Edits to a minibinder against a Pseudorhodoferax response regulator receiver domain

The target was a response regulator receiver domain-containing protein from Pseudorhodoferax, possibly represented here by a single domain.

Target sequence: MHSHSAFAYKGGPSRSLASSEASLPNDSGLSPMPQRVFLVEDNPLIRQTMTEMLEDVAGACVVAWADSEQPAIAQMRREPWDVALVDLFLREGSGLGVARAFMQRAAHQRLYVVTNYATPDIRERCMRQRVDGVFDKSTELDRLLAALEHGDSA

Starting binder, 70 residues: MSEEEILEREEREQKIWLELVAKRAYKRLREAENSGSSPEERRIVRRMIRFLPKAMRRLEKLVREFRRRQ

Predicted starting complex, target first:
Amino acid sequence: MHSHSAFAYKGGPSRSLASSEASLPNDSGLSPMPQRVFLVEDNPLIRQTMTEMLEDVAGACVVAWADSEQPAIAQMRREPWDVALVDLFLREGSGLGVARAFMQRAAHQRLYVVTNYATPDIRERCMRQRVDGVFDKSTELDRLLAALEHGDSA
Amino acid sequence: MSEEEILEREEREQKIWLELVAKRAYKRLREAENSGSSPEERRIVRRMIRFLPKAMRRLEKLVREFRRRQ
């Protein structure tokens, strides 16, 4: 049970998007909306750096975060999100419990497990919770960021 | 565990994590130069490589400031 309340991301840059999609040459006609990310990570320094990387490298928007299983589940039900990034090993609870709670989710929602322990056995356990992918937090972050880059969801 | 011990562990975890991320990003960039990786993959890896030194410098600054206060 964390003593601070998780809350919506604040202080992030507000982006004024130009409404001219015709000037974006790599676009398939989709609106260039950033992915809304819910981040579950218990190390506050990693959480801050990952937030900055998701925003600066992939152009995503971290809308909220949690550091433990039960607060994550409660807040993910209340926050609008397109992608949840969930570390498996948390100080309280488990990211696998978060994945299990959202086995059924809206069609636009993706849940990825992001962990330093992405062994074949762990990947299989995660896939049984119907997650959309498992990424090693250290060696597969480029693949994750590419999947989150806005304007290319196909 | 003391507040100092928690912070030191968190800083160490982040440092190890960032070093591994940087090592992998550099390897990916080298592979892209040698093969036909997509423009999207190359763009992401280049952005990561530009971003990572900023993150490492911030971590180093936090560690120095913490040690001055002991």

The site on the target combined nonpolar helical residues (Leu45, Ile46, Met50, Met53, Val57, Leu141, Leu145) with polar and acidic ones (Thr49, Glu52, Asp56, Asp142, Glu149). Loops contributed Asn43, Arg91 and Lys137 to Thr139. The binder presented two helices to this surface, and each trial edited the running best, initially the starting design. All structures and binding effects described here came from computation, and none was measured.

Trial 1. W17Y replaced a tryptophan in the binder's first helix that lay against target Ile46, Thr49, Met50, Lys137 and Ser138 and hydrogen-bonded to the Lys137 backbone. For binding to the target, the edit was predicted to be strongly detrimental. No reliable bound arrangement emerged. The smaller tyrosine ring probably could not both fill this space and reproduce the indole's hydrogen bond.

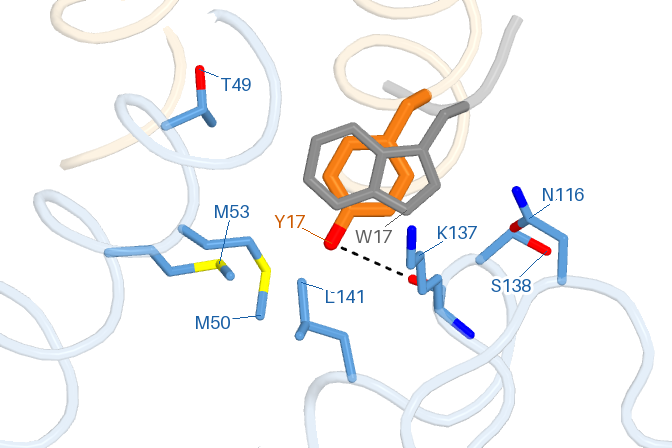
W17Y is shown with target Thr49, Met50, Lys137 and Ser138, with the old side chain gray, the new one orange and target residues blue. Dashes in these pictures mark polar contacts in a single prediction; the discussion ignores those that don't recur across predictions.

Trial 2. E10D shortened a first-helix glutamate that touched target Asn43 and Pro44, made a backbone hydrogen bond with Asn43 and formed a salt bridge with Arg91. In summary, the prediction was an improvement, and E10D entered the running best. Aspartate kept both polar interactions and touched target Leu45 instead of Pro44, while binder Arg9 came to rest against Arg91. The shorter acid may have held the same charge pair with less flexibility to lose.

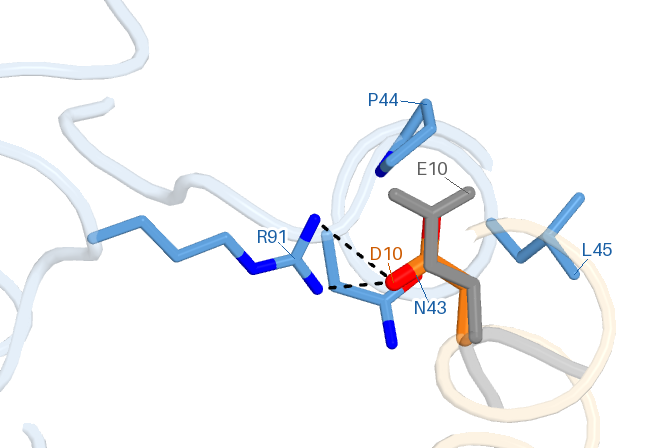
E10D is shown with target Asn43, Pro44, Leu45 and Arg91.

Trial 3. I6M changed an isoleucine early in the first helix that only grazed target His2 and Arg91. The computed effect was unfavorable for binding, and Ile6 stayed. Methionine merely brushed Arg91, and the binder lost both the Arg9 contact with target Arg91 and the Arg43 salt bridge to target Glu149. The cost may have been indirect, since position 6 itself contributed so little contact.

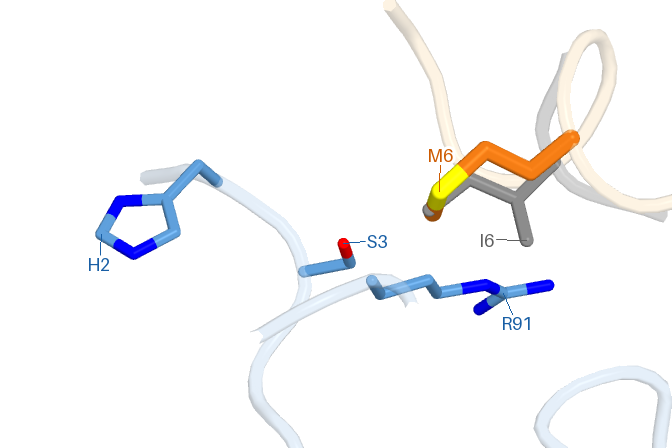
I6M is shown with target His2, Ser3 and Arg91.

Trial 4. E13H replaced a first-helix glutamate that hydrogen-bonded to target Asn43 and, in the running best, paired with Arg91. Much weaker binding was computed for this edit. Histidine hardly reached Asn43, and although binder Leu7 gained a contact with target Tyr9, binder Asp10 lost its hydrogen bond and Arg9 its packing. Disruption of this design's polar network around target Asn43 and Arg91 may have been responsible, more than any single lost bond.

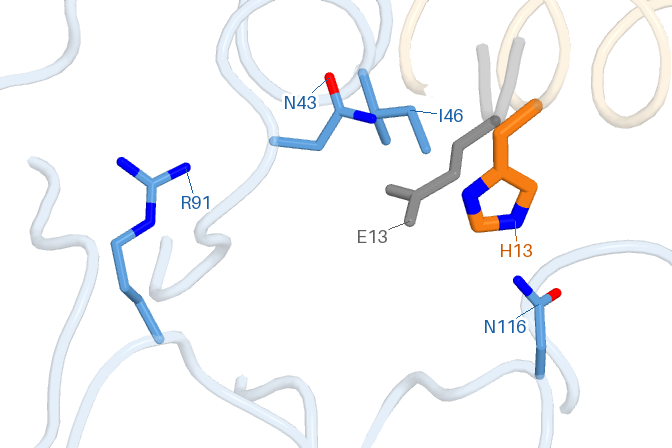
E13H is shown with target Asn43, Ile46 and Arg91.

Trial 5. R9K and L18K were made together in the first helix. Arg9 had rested against the like-charged target Arg91, and Leu18 had only skimmed target Thr49. Swapping in both lysines was expected to leave a far weaker binder. The complex could not be modelled with confidence. The modest original contacts did not explain so large a change, and neither edit could be blamed separately.

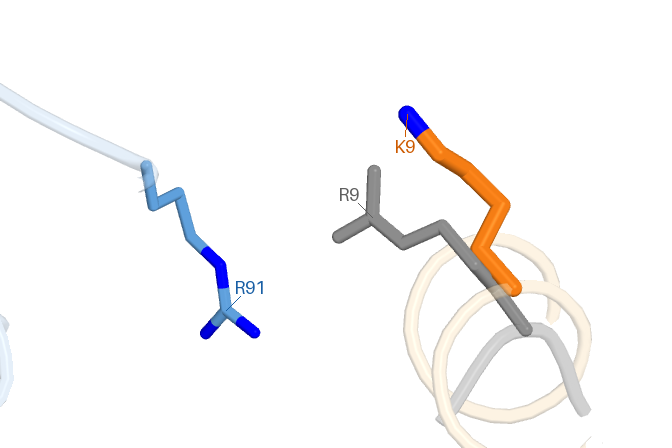
R9K is shown with target Arg91.

Trial 6. M48E put an acid in place of a second-helix methionine that sat against target Leu141, Asp142 and Leu145. The variant was predicted to bind far more loosely than the running best. It yielded no dependable binding geometry. Burying a carboxylate between leucines, next to another negative charge, would be expected to carry a heavy penalty.

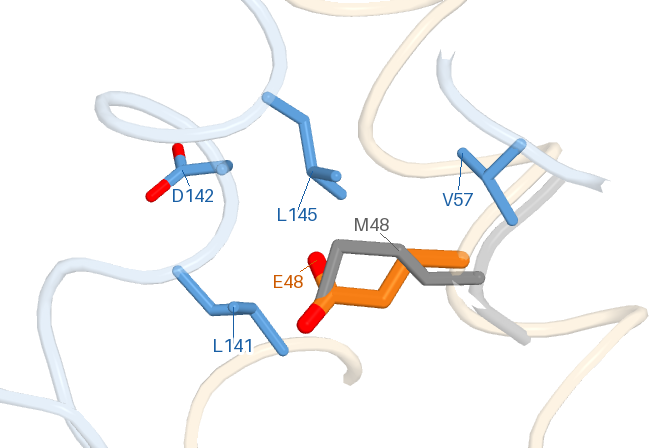
M48E is shown with target Val57, Leu141, Asp142 and Leu145.

Trial 7. Q14E changed a first-helix glutamine that lay on target Leu45 and Ile46 and hydrogen-bonded to Thr49. For binding, the edit was predicted to be beneficial, and it joined E10D in the running best. Glutamate retained all three contacts. Binder Leu7 now met target Tyr9 and binder Glu13 met target Ile46, while Arg9 lost its packing. A charged carboxylate may have accepted the threonine's hydrogen bond more strongly without altering the side chain's shape.

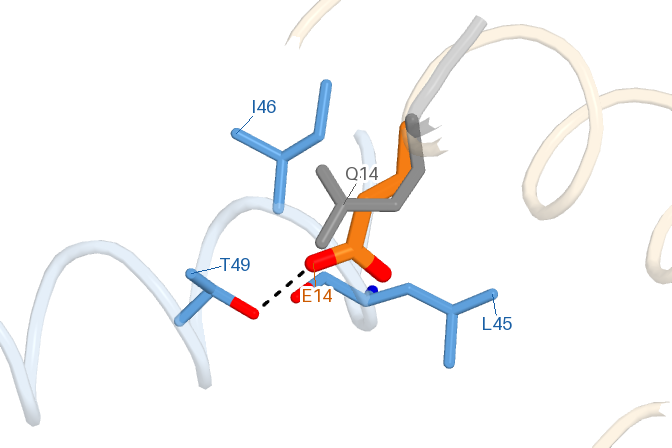
Q14E is shown with target Leu45, Ile46 and Thr49.

Trial 8. R47K exchanged a second-helix arginine that packed against target Val57, hydrogen-bonded to its backbone and formed a salt bridge with Glu149. The predicted result was a neutral change, so Arg47 stayed. Lysine reproduced all three interactions. Elsewhere, binder Val45 reached target Asp142, and binder Glu40 approached the like-charged Glu149. Either long, positive side chain apparently suited this position.

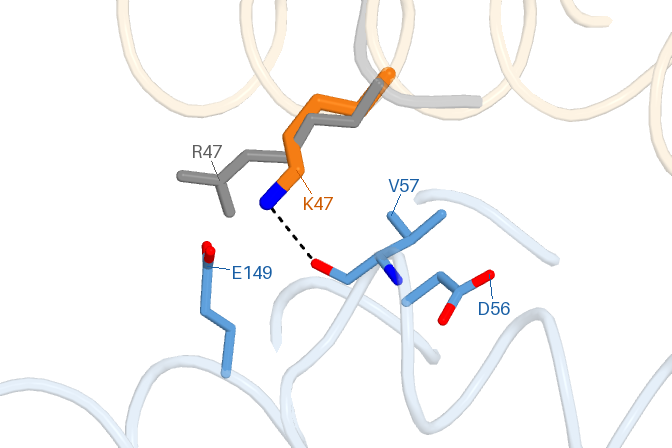
R47K is shown with target Asp56, Val57 and Glu149.

Trial 9. F51Y added a hydroxyl to a second-helix phenylalanine that lay across target Thr49, Glu52, Met53, Asp56 and Val57. The computed effect was highly unfavorable for binding. No trustworthy complex was obtained. The ring probably fitted too closely to accommodate an extra polar group, which would need both room and a hydrogen-bonding partner.

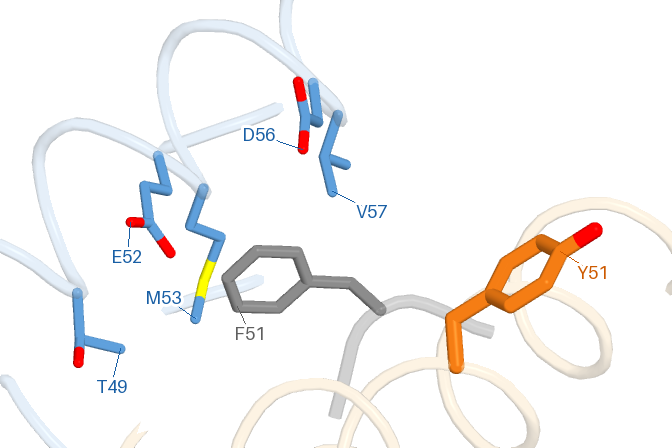
F51Y, laid onto the earlier design's pose, is shown with target Thr49, Glu52, Met53, Asp56 and Val57.

Trial 10. R24Q and R47H replaced one arginine in each helix. Arg24 had touched target Thr139 and hydrogen-bonded to its backbone, while Arg47 had engaged target Val57 and Glu149. Much weaker binding was computed for the pair. Gln24 kept the packing without the hydrogen bond, and His47 only brushed Val57. Binder Leu7, Glu13 and Phe51 also lost contacts. Short, largely uncharged histidine was a plausible cause, since it gave up the salt bridge, but the two edits were not separated.

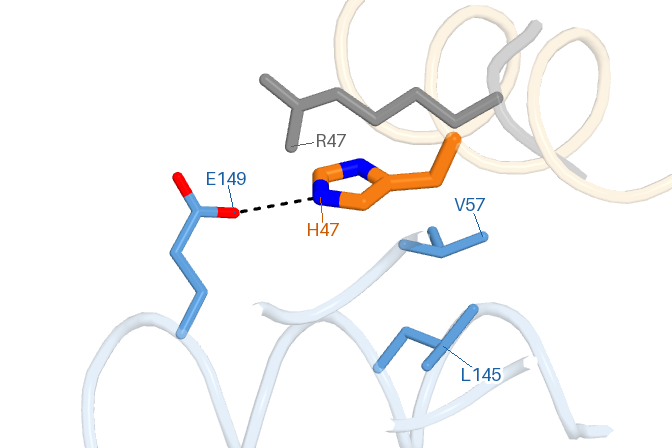
R47H is shown with target Val57, Leu145 and Glu149.

Trial 11. R47Y alone replaced the arginine that linked the target's Val57 backbone to Glu149. Introducing tyrosine was expected to leave a much weaker binder. The ring lay on target Val57 and Leu141 but made neither polar interaction. The binder shifted, losing contacts from Leu7, Asp10 and Phe51. Together with the lysine and histidine variants, this suggested that position 47 needed reach and positive charge more than ring packing.

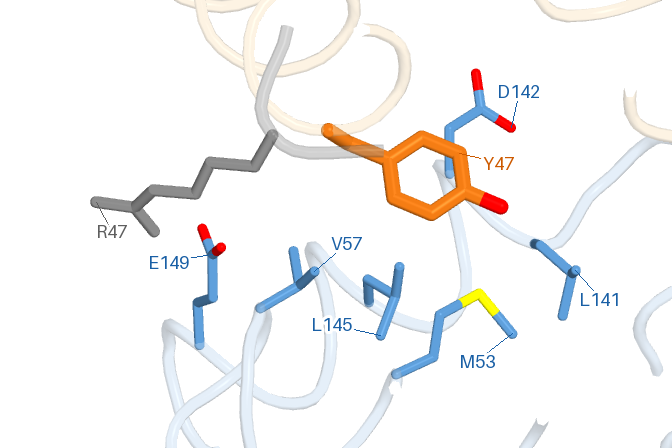
R47Y is shown with target Val57, Leu141 and Glu149.

Trial 12. E14R and F51V were combined. Glu14 had rested on target Leu45 and Ile46 and hydrogen-bonded to Thr49, and Phe51 had spanned the target surface from Thr49 to Val57. The variant was predicted to be far looser than the running best. Arg14 kept its packing but lost the hydrogen bond, and Val51 no longer reached Thr49 or Glu52. New contacts from binder Glu11 and Met48 apparently did not compensate. Either edit could have caused the decline, as both withdrew an interaction with target Thr49.

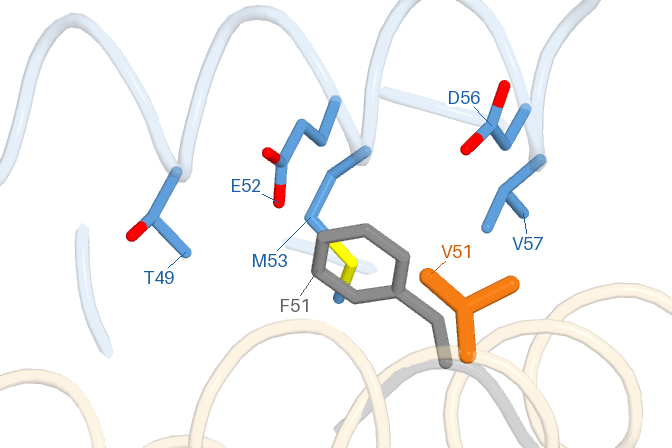
F51V is shown with target Thr49, Glu52, Met53, Asp56 and Val57.

Trial 13. E11K and E13Y replaced two first-helix acids. Glu11 had grazed target Leu45, while Glu13 had hydrogen-bonded to target Asn43, touched Ile46 and sat near the like-charged Glu41. For binding, the pair was predicted to be neutral, and neither edit was kept. Lys11 settled against Leu45, whereas Tyr13 scarcely touched Asn43. Added packing and relief of repulsion may have offset the lost contacts. Unlike in trial 4, Glu13 had no salt bridge with target Arg91 to lose, which might account for the different outcome.

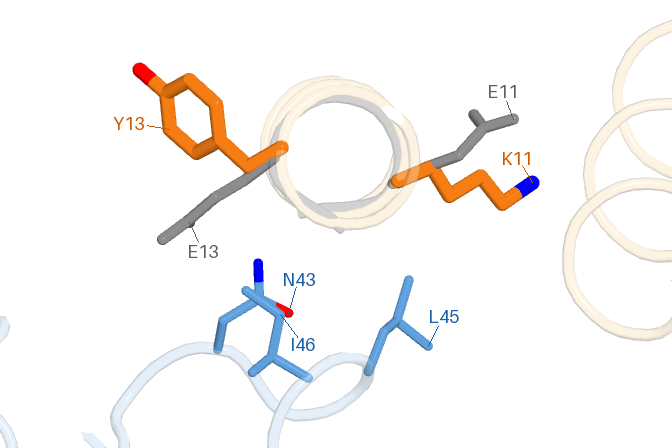
E13Y and E11K are shown with target Asn43, Leu45 and Ile46.

Trial 14. A55E enlarged a second-helix alanine that had made only marginal contact with target Thr49. In summary, the prediction was a large setback. Glutamate packed against Thr49 and hydrogen-bonded to it, but also lay close to target Glu52, whose salt bridge with binder Arg58 disappeared. Binder Leu7 and Asp10 lost contacts too. Repulsion between the acids probably outweighed the new hydrogen bond.

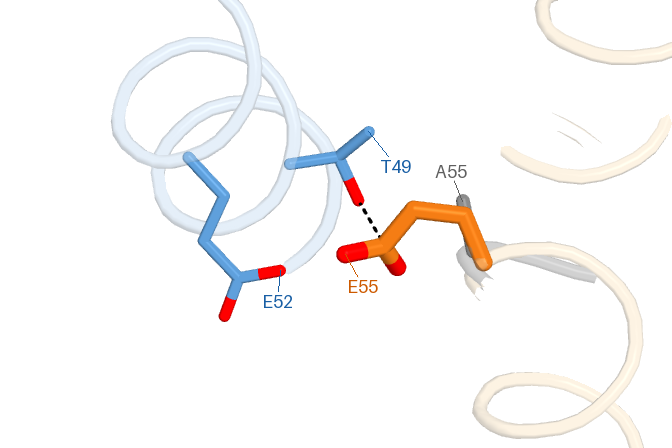
A55E is shown with target Thr49 and Glu52.

Trial 15. E11L and M48L placed a leucine in each helix. Glu11 had only skimmed target Leu45, and Met48 had lain against target Leu141, Asp142 and Leu145. The computed effect was favorable for binding, and both edits were carried into the running best. Leu11 packed against Leu45, and Leu48 against Met53 and Leu145. Binder Trp17 also reached target Met53, although Leu7 left target Tyr9. Better matching of nonpolar surfaces was the likely reason, but the gain could not be assigned to either leucine.

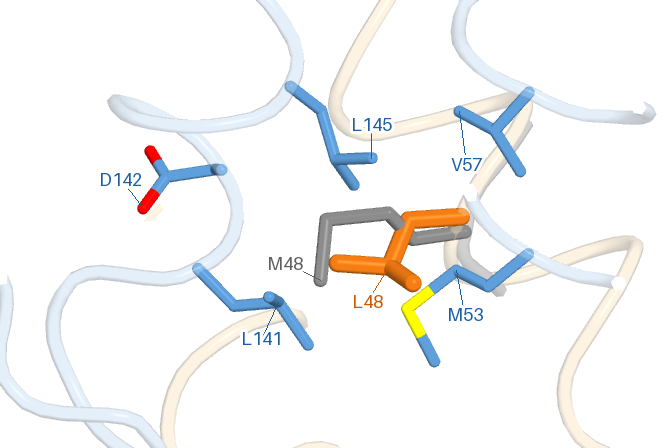
M48L is shown with target Met53, Val57, Leu141, Asp142 and Leu145.

Trial 16. R28K changed a first-helix arginine that touched target Asp142 and formed a salt bridge with it, close to the like-charged Arg143. Essentially unaltered binding was computed, and Arg28 was retained. Lysine preserved the packing and the salt bridge and was no longer close to the positive charge of Arg143. Either basic residue seemed adequate here.

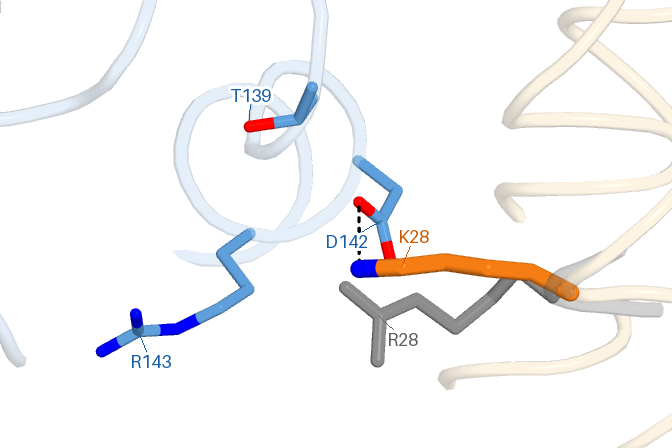
R28K is shown with target Thr139, Asp142 and Arg143.

Trial 17. R24D reversed the charge of a first-helix residue that touched target Thr139, hydrogen-bonded to its backbone and lay near Arg143. Swapping in aspartate was expected to leave an about equally good binder, and the edit was not adopted. Asp24 still touched Thr139 but sat near the like-charged target Asp142. Binder Arg28 took over the backbone hydrogen bond, which may have cushioned the change. This tolerance pointed toward R47H as the main liability in trial 10, without proving it.

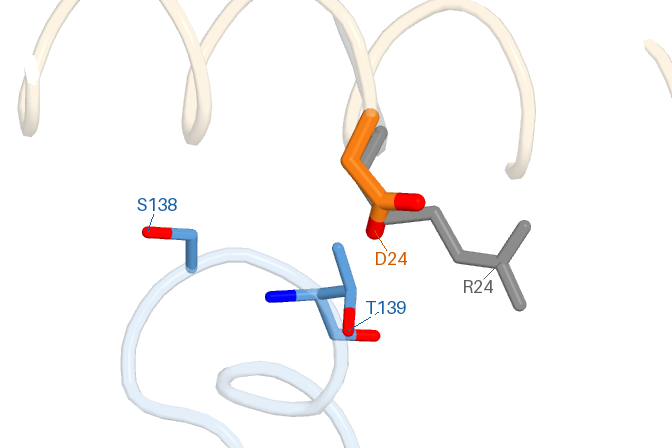
R24D is shown with target Ser138 and Thr139.

Trial 18. L20A trimmed a first-helix leucine that rested on target Ser138. The variant was predicted to be on par with the running best, which kept Leu20. Alanine made only faint contact with the serine. Leucine packing against this small polar residue had probably contributed little.

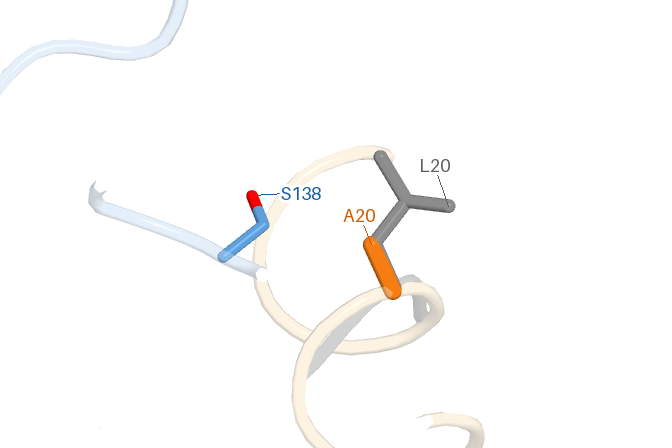
L20A is shown with target Ser138.

The overall best design came from trial 15 and carried E10D, L11 in place of the original glutamate (E11L), Q14E and M48L. Its interface was modelled with confidence, and it was predicted to bind far better than the starting design.

Final sequence: MSEEEILERDLREEKIWLELVAKRAYKRLREAENSGSSPEERRIVRRLIRFLPKAMRRLEKLVREFRRRQ

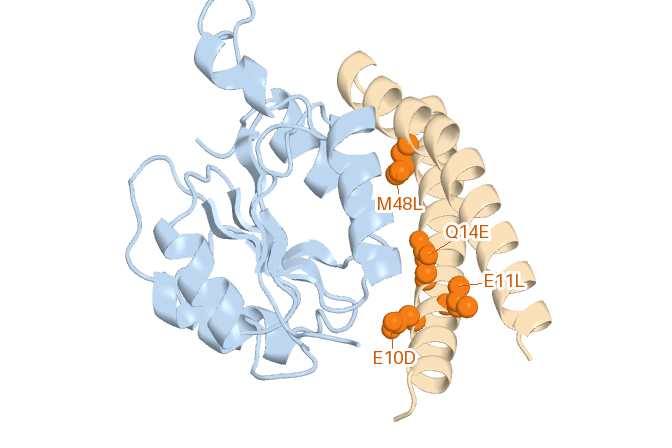
The whole final complex is shown with the target pale blue, the binder pale orange and the side chains that differ from the start as orange spheres.

The predictions favored a closely fitted, nonpolar center on the binder. This meant tryptophan at position 17, reaching target Ile46, Met50, Met53 and the Lys137 backbone; phenylalanine at 51, over target Thr49 to Val57; and a nonpolar chain at 48, against target Leu145. Leucines at 48 and at 11, the latter on target Leu45, were favored as a pair.

Around that center, the predictions favored aspartate at binder position 10 for target Asn43 and Arg91, glutamate at 14 for target Thr49, and arginine or lysine at 47 for target Val57 and Glu149. Either basic residue served at 28, opposite target Asp142. Binder positions 20 and 24 tolerated substitution, whereas the response at 13 depended on the replacement or its context. The predictions argued against tyrosine at 17 or 51, a ring at 47, methionine at 6, lysines at 9 and 18 together, and acids at 48 or 55, where the target already presented Asp142 and Glu52.